# Mutating a minibinder against a DUF3168 domain-containing protein

The target was a DUF3168 domain-containing protein from Hyphomicrobiales.

Target sequence: MSHDAGSQLLAALRARLVADAALEALLGGPGRIHDGPPRDAALPYLAIDTVAGRPIGGVGLDLVEHEIVVSAWSRAGGKREALALADRVDLSLAETPPAPAGHRLVSLRLDRRDARLARDRVTAIATLTFRAVTEAP

Starting binder sequence: MKRVREFMKKIAEETKGLSSKERFELFKKRFREYVEKRSDNPKVKKLAEQLIAEAKILMLMVEIPDDDKQDLMTLRFIAEKFEEKAKKLD

Structure prediction before any mutation:
């Protein structure tokens, strides 16, 4: 069986956020956290994407660096709801780091945070970009 | 890993409020002292220096704001890997 560090990190990150009751309350219920961009999803929602990792370890360590993007999408008017969701995501992951199966999460650092309105000028998107390092024992 | 937990508790206390660079430099000094007390074996000392180099890469070569908690998690990872690998050299 092939175990990709990025796939396990994505699964663990999603599992952590699904388990966060405060985040679920802000989202208005379950089923609002998606793996990649969803089709016709109810708003607000979160979408999680990972970019393929790059090996960075030295001798004797199997370390992979990952870029992870979490976006919060909202049509509540303005950017406030999307930013509140993003803030909760950041806090949730800081409180309880993801536990990727078969790997160790060495670090998960927030690289960048922004928010914008989509082309329709009604949908708000808040984006968190994280940098993570995993170790395969 | 009782020794690692005690060591890292001291690192957290001594580096409170320091920048990531200052925290790394203090860790490096204290970790070398920790390693000297652990073993006289040249292979163990070489392992420690390799892991210090990895800590620098993991902690200081990223253009991201300082994060005390993530710094300490990274340094704990390094100290734990040291003990894990040093056991195989004893």
């Amino acid at each position: 069986m092939s175990h990709d560090a990025g796939s396990q990190l994505l699964a663990a990150l999603r599992a952590r956020l699904v388990a966060d009751a405060a985040l679920e309350a802000l989202l208005g219920g379950p089923g609002r956290i998606h793996d990649g961009p969803p089709r016709d999803a109810a708003l607000p929602y979160l979408a999680i994407d990972t970019v393929a990792g790059r090996p960075i370890g030295g001798v004797g360590l199997d370390l992979v660096e990952h870029e992870i993007v979490v976006s919060a999408w909202s049509r509540a008017g303005g950017k406030r709801e999307a930013l509140a969701l993003a803030d909760r995501v950041d806090l949730s992951l800081a409180e309880t780091p993801p536990a990727p199966a078969g790997h160790r999460l060495v670090s998960l650092r927030l690289d960048r945070r922004d928010a914008r309105l989509a082309r329709d000028r009604v949908t708000a998107i808040a984006t968190l970009t994280f940098r993570a390092v995993t170790e395969a024992p | 890993m009782k020794r690692v937990r005690e060591f890292m508790k001291k690192i957290a206390e001594e580096t409170k409020g320091l920048s990531s660079k200052e925290r790394f430099e203090l860790f490096k000094k204290r970790f070398r002292e920790y390693v000297e007390k652990r073993s006289d074996n040249p292979k163990v000392k070489k392992l420690a220096e390799q892991l210090i180099a990895e800590a620098k890469i993991l902690m200081l070569m990223v253009e991201i704001p300082d994060d005390d908690k993530q710094d300490l998690m990274t340094l704990r990872f390094i100290a734990e890997k040291f003990e894990e690998k040093a056991k195989k050299l004893d």

All structures and outcomes described here were computed by a model, and none was measured in an experiment.

## Helices 3 and 4 and the loop between them

The first design carried P65F, at a binder loop proline that only grazed the target's Leu110. The mutation was predicted to be strongly deleterious, and the model could no longer place the binder with confidence. So little contact was at stake that the proline's value may have lain in restraining the loop's backbone.

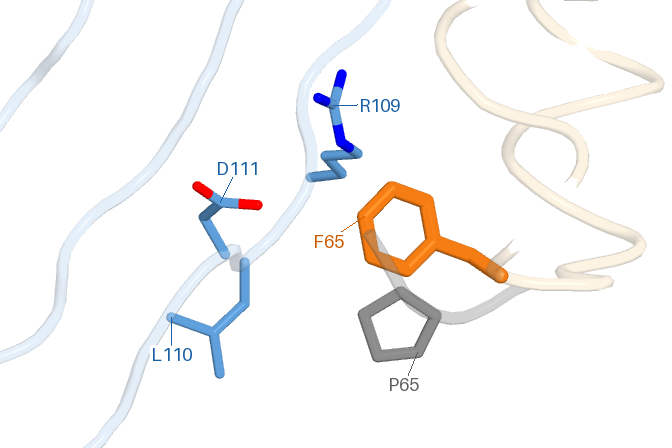
P65F near the target's Arg109, Leu110 and Asp111, with the old side chain in gray, the new one in orange and target residues in blue. Throughout, dashed lines are the polar contacts of just the one model drawn; the text counts only contacts that most of the models share.

L58M and F77Y were made together. Leu58, in binder helix 3, had rested against the target's Leu63 and Val133, while Phe77, in helix 4, lay across the target's Leu61, Leu63, Arg104, Val106 and Glu135. This was a much poorer predicted binder, with no reliable docked structure. Methionine's flexibility or tyrosine's added hydroxyl could have disturbed this largely nonpolar patch.

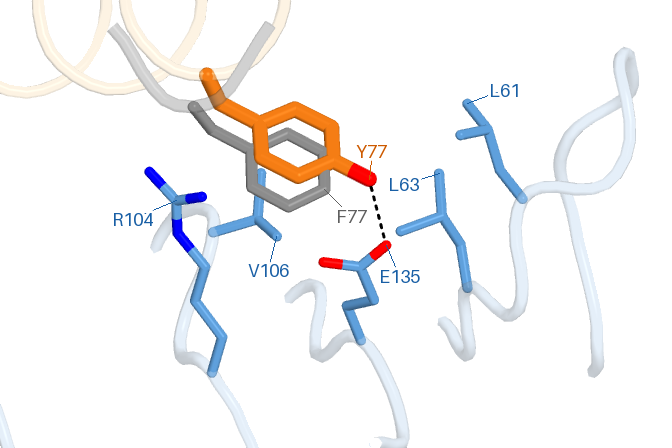
F77Y with the target's Leu61, Leu63, Arg104, Val106 and Glu135.

Q70H and K81M both altered helix 4. Gln70 had hydrogen-bonded to the backbone of the target's Leu108 and leaned on Leu108 and Arg109. Lys81 had touched the target's Leu61 and formed a salt bridge with Glu135. By the model, the design was far less likely to bind, and its position was uncertain. Histidine may not reproduce glutamine's hydrogen bond, and methionine has no charge, but their effects could not be separated.

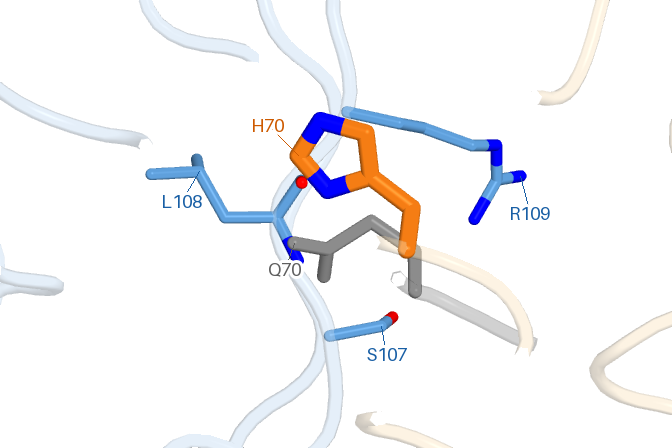
Q70H beside the target's Ser107, Leu108 and Arg109.

L58V and E80D shortened two binder side chains: the leucine against the target's Leu63 and Val133, and a helix 4 glutamate salt-bridged to the target's Arg104. The pair was predicted to be highly deleterious. Val58 kept Val133 but lost Leu63, and Asp80 found no lasting partner. New contacts from binder Leu51 to target Leu61 and binder Ile57 to target Ile56 evidently did not compensate. Reach seemed to matter at one or both positions.

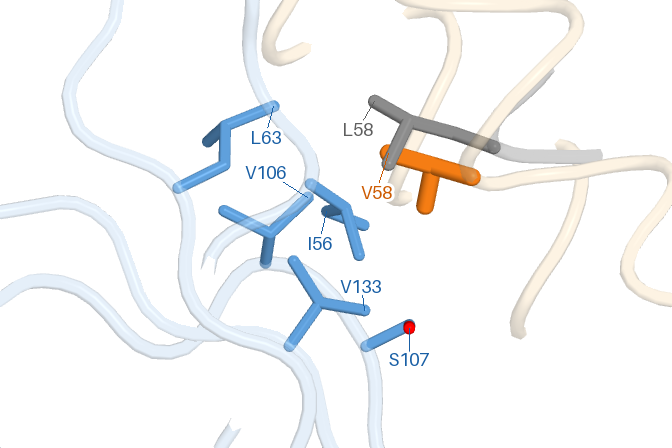
L58V among the target's Ile56, Leu63, Val106, Ser107 and Val133.

D71Y replaced the helix 4 aspartate that formed a salt bridge with the target's Arg109. The result was a far poorer predicted binder, for which no convincing complex emerged. A bulky, neutral ring cannot balance arginine's positive charge, which probably contributed to the loss.

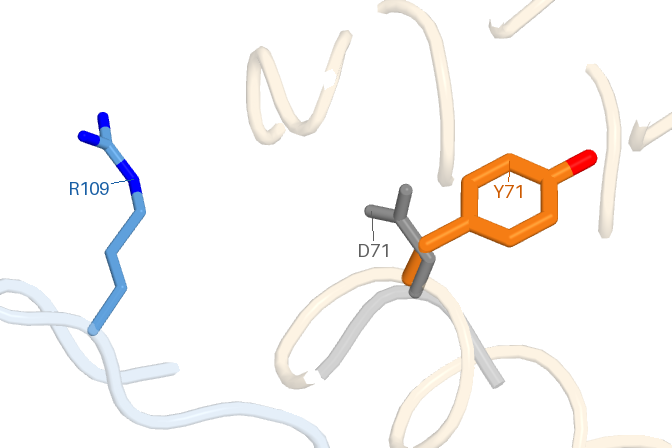
D71Y next to the target's Arg109.

K2R changed a helix 1 lysine with no persistent target contact, and V62P changed a loop valine that lay against the target's Arg131. Together they were predicted to be beneficial, and this design became the parent sequence. Arg2 remained out of contact, and Pro62 only brushed Arg131, so the contacts did not explain the gain. Proline may have stiffened the loop in a useful shape, although neither mutation was tried alone.

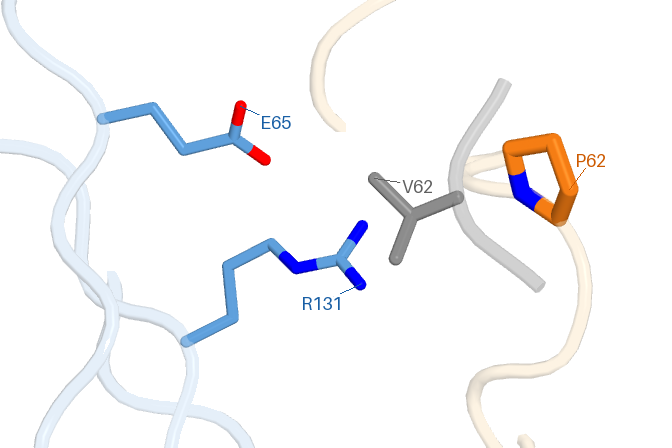
V62P with the target's Glu65 and Arg131.

F77G and K85R came next. In the new parent sequence, Phe77 covered the target's Leu63, Arg104, Val106 and Glu135, and Lys85, also in helix 4, hydrogen-bonded to the backbone of the target's Gly60. The model judged this design much less likely to bind and gave it no dependable placement. Glycine removes the whole ring and tends to weaken helices, making it the likelier cause, though the larger head group of arginine may also have interfered.

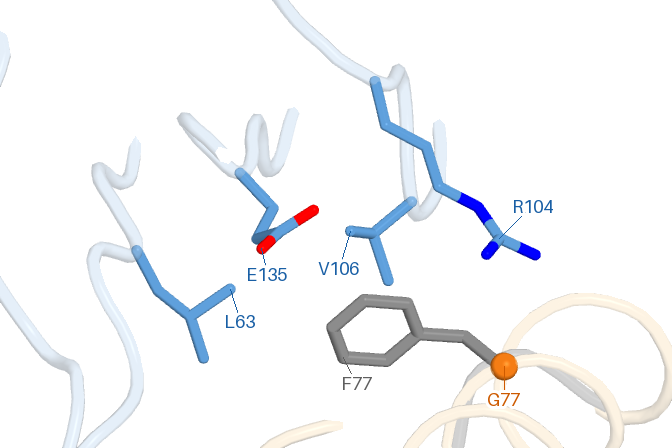
F77G laid onto the parent sequence's pose, with the target's Leu63, Arg104, Val106 and Glu135.

M61P put another proline in the binder loop, where Met61 had rested on the target's Arg131. It was predicted to be about neutral and was not carried forward. Pro61 made no sustained contact with the target, suggesting that the methionine's contact was dispensable or that added rigidity offset its loss.

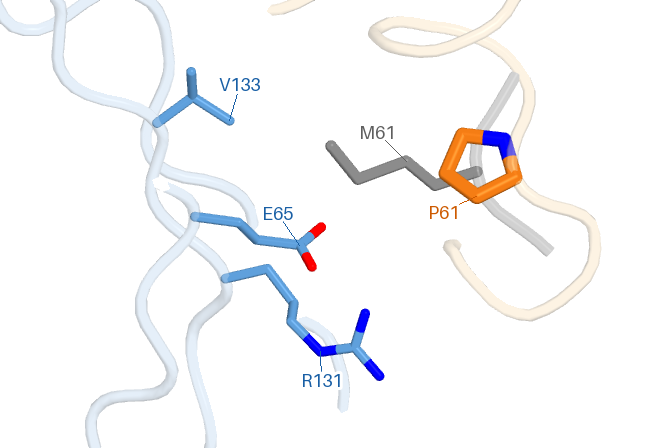
M61P near the target's Glu65, Arg131 and Val133.

## The polar and aromatic residues of helix 4

Q70W was tried alone. The binder's Gln70 had been nestled against the target's Leu108 and Arg109, hydrogen-bonding to the Leu108 backbone and making a backbone hydrogen bond with Arg109. The design was a much poorer predicted binder and could not be docked confidently. A slim amide can satisfy exposed backbone groups on a strand, and tryptophan was probably too bulky to take its place.

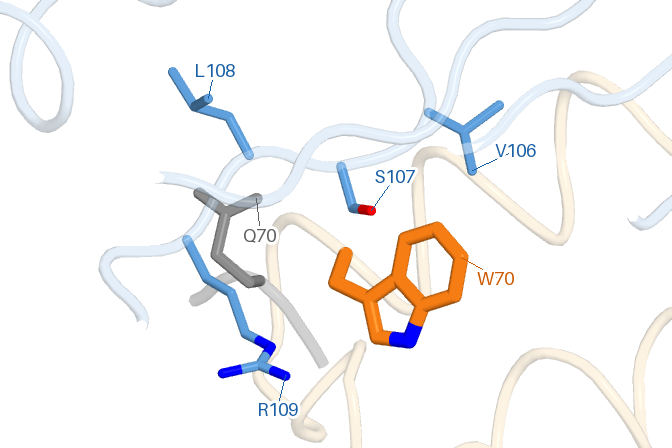
Q70W beside the target's Val106, Ser107, Leu108 and Arg109.

K81H replaced the binder lysine that lay along the target's Leu61 and Glu135 and paired with the latter's charge. The predicted effect was severely deleterious, leaving the binding mode unresolved. Histidine is shorter and mostly neutral, so it probably could not sustain the salt bridge. The methionine tried earlier had also lacked that charge.

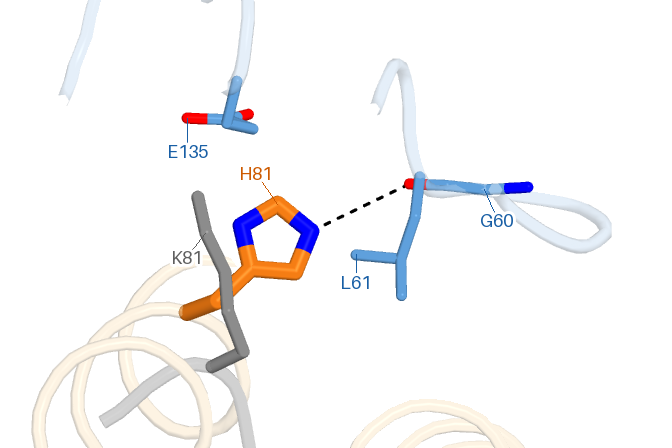
K81H with the target's Gly60, Leu61 and Glu135.

Q70E was combined with F77Y, changing both the binder's hydrogen-bonding partner for target Leu108 and Arg109 and its ring over target Leu63, Arg104, Val106 and Glu135. By the model, binding became far less likely, and no trustworthy arrangement was found. Glutamate has glutamine's shape, but its side chain cannot donate a hydrogen bond to a backbone carbonyl. Tyrosine again came with another mutation, so its own cost stayed unknown.

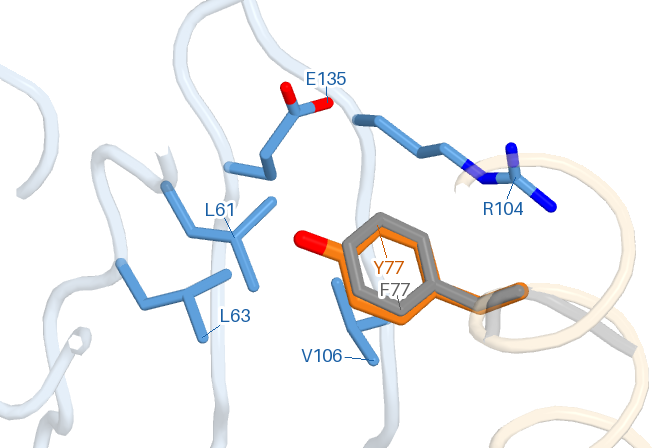
F77Y laid onto the parent sequence's pose, with the target's Leu61, Leu63, Arg104, Val106 and Glu135.

E80A trimmed away the binder carboxylate that paired with the target's Arg104. This single mutation gave a far poorer predicted binder with no well-defined position on the target. Alanine suits helices, so the missing salt bridge was a likelier cause than damage to the fold. The shorter Asp80 had earlier lost the same pairing.

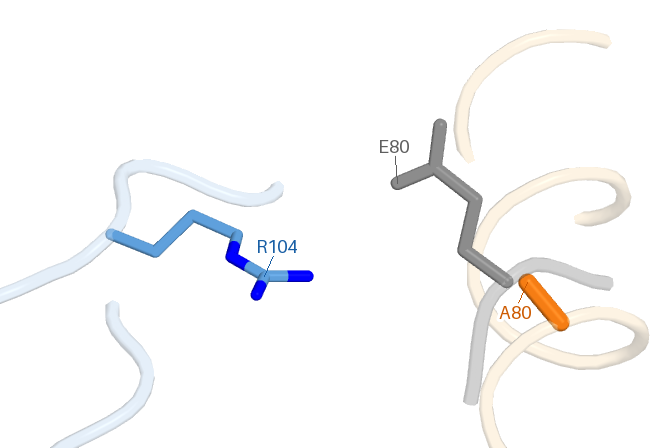
E80A opposite the target's Arg104.

## The loop and its flanking helices

E63F changed a binder loop glutamate that made only glancing contact with the target's Asp111. It was predicted to be deleterious. Phe63 likewise just skimmed Asp111, so the contacts offered no explanation. A hydrophobic ring left largely in solvent may have been a liability.

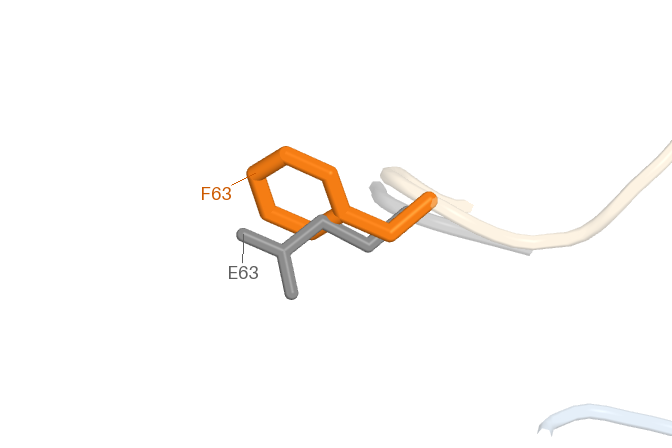
Close-up of E63F, with no target residue near enough to be drawn.

M61V and E80L replaced the binder methionine on the target's Arg131 and the glutamate paired with the target's Arg104. The design was much less likely to bind, by the model, which settled on no clear complex. Since position 61 had tolerated proline and E80A alone had been very costly, the lost charge at position 80 was the stronger suspect.

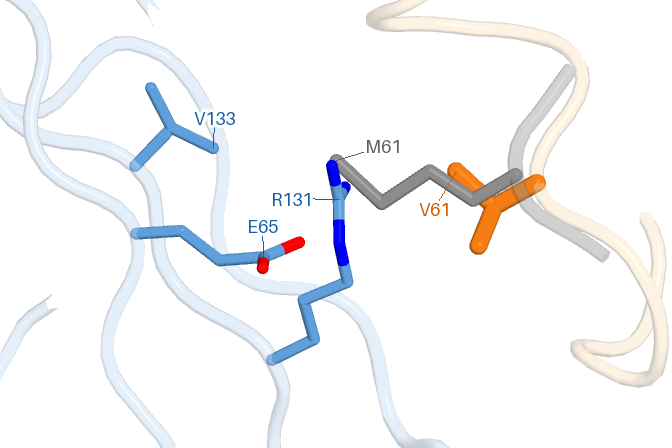
M61V near the target's Glu65, Arg131 and Val133.

E54L altered helix 3, where the binder's Glu54 had hydrogen-bonded to the backbone of the target's Gly58 and touched the target's Leu61. This was a better predicted binder, and it became the parent sequence, keeping K2R and V62P. Leu54 gave up those contacts and settled against the target's Leu63, which binder Leu58 and Phe77 also touched. Extending this hydrophobic cluster, without a carboxylate to partly bury, probably outweighed the lost hydrogen bond.

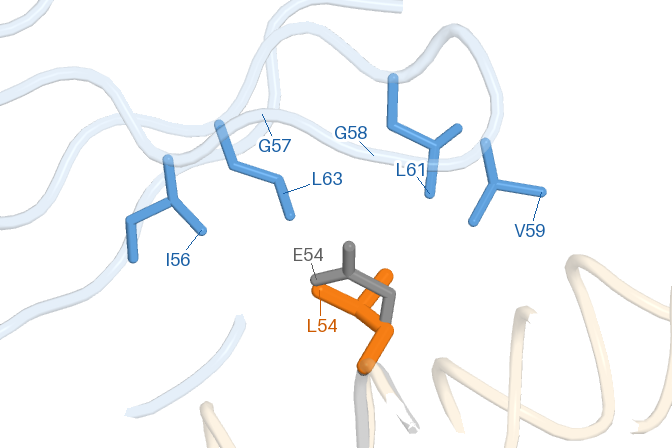
E54L with the target's Ile56, Gly57, Gly58, Val59, Leu61 and Leu63.

T74I replaced a helix 4 threonine that hydrogen-bonded to the target's Arg109. The model rated the design less likely to bind than the parent sequence. Ile74 rested on the target's Ser107 instead, and the backbone hydrogen bond between binder Gln70 and Arg109 also disappeared. The threonine's hydroxyl appeared to support a polar network that added bulk could not replace.

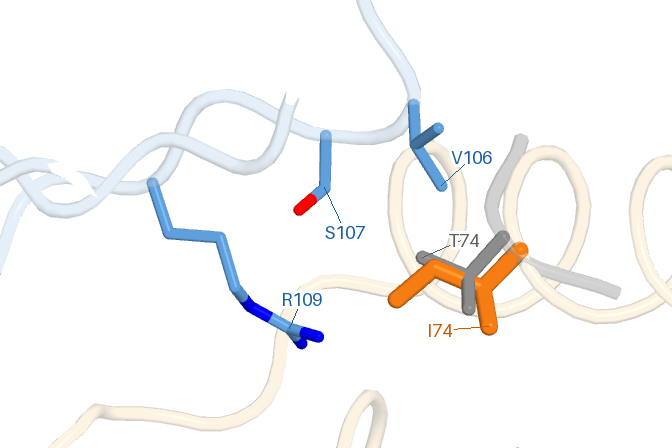
T74I beside the target's Val106, Ser107 and Arg109.

P65F was revisited in this parent sequence, where the binder's Pro65 lay against the target's Asp111. Once more it was predicted to be strongly deleterious. This time a complex was modelled, with Phe65 on the target's Leu110 and binder Met61 newly touching the target's Glu65. Those contacts did not account for the drop, but the same outcome in two backgrounds supported a role for proline in shaping the loop.

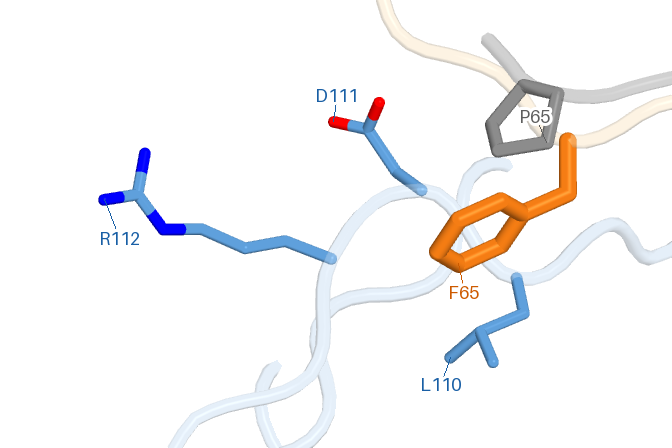
P65F with the target's Leu110, Asp111 and Arg112.

## What the target wants from a binder

The best design combined K2R, V62P and E54L. It was a better predicted binder than the starting sequence, and its interface was modelled with confidence.

Final binder sequence: MRRVREFMKKIAEETKGLSSKERFELFKKRFREYVEKRSDNPKVKKLAEQLIALAKILMLMPEIPDDDKQDLMTLRFIAEKFEEKAKKLD

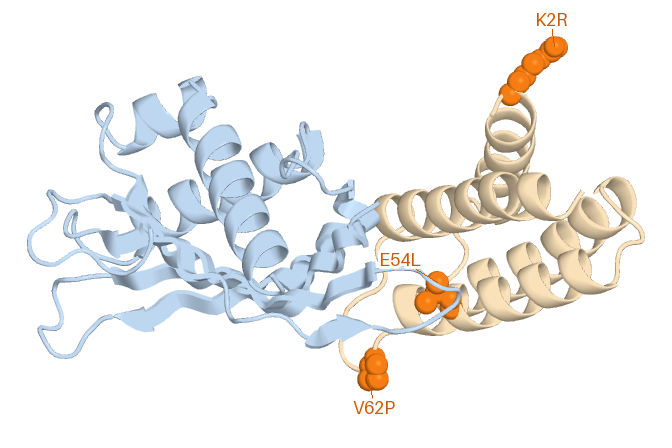
The final complex, with the target in pale blue, the binder in pale orange and the side chains that differ from the start as orange spheres.

The predictions favor a hydrophobic cluster on the target's strands, bordered by well-matched polar groups. Binder Leu54, Leu58 and Phe77 met at the target's Leu63, with Leu58 extending to Val133 and Phe77 to Leu61 and Val106. Leucine was preferred over glutamate at position 54. Every design that altered Leu58 or Phe77 fared much worse in the model, although each also carried a second mutation.

Around this cluster, the predictions favor binder Asp71 for target Arg109, a full-length Glu80 for target Arg104, and Lys81 for target Glu135. They also favor Gln70's amide against the target's Leu108 backbone and Thr74's hydroxyl beside Arg109. In the loop, Pro65 is worth keeping, Pro62 was part of a beneficial pair, and position 61 tolerated proline.

Other modelled contacts were never tested individually. Binder Gln50, Leu51 and Lys85 gathered around the target's Val59, binder Ile64 lay on the target's Arg109, Asp111 and Arg131, and binder Lys69 hydrogen-bonded to the backbone of the target's Ala94.

The predictions argue against neutralizing the salt bridges, replacing hydrogen-bonding residues with bulky hydrophobic ones, or putting phenylalanine at loop positions 63 and 65. Added hydrophobicity was predicted to help only where it joined the existing cluster on the target's Leu63.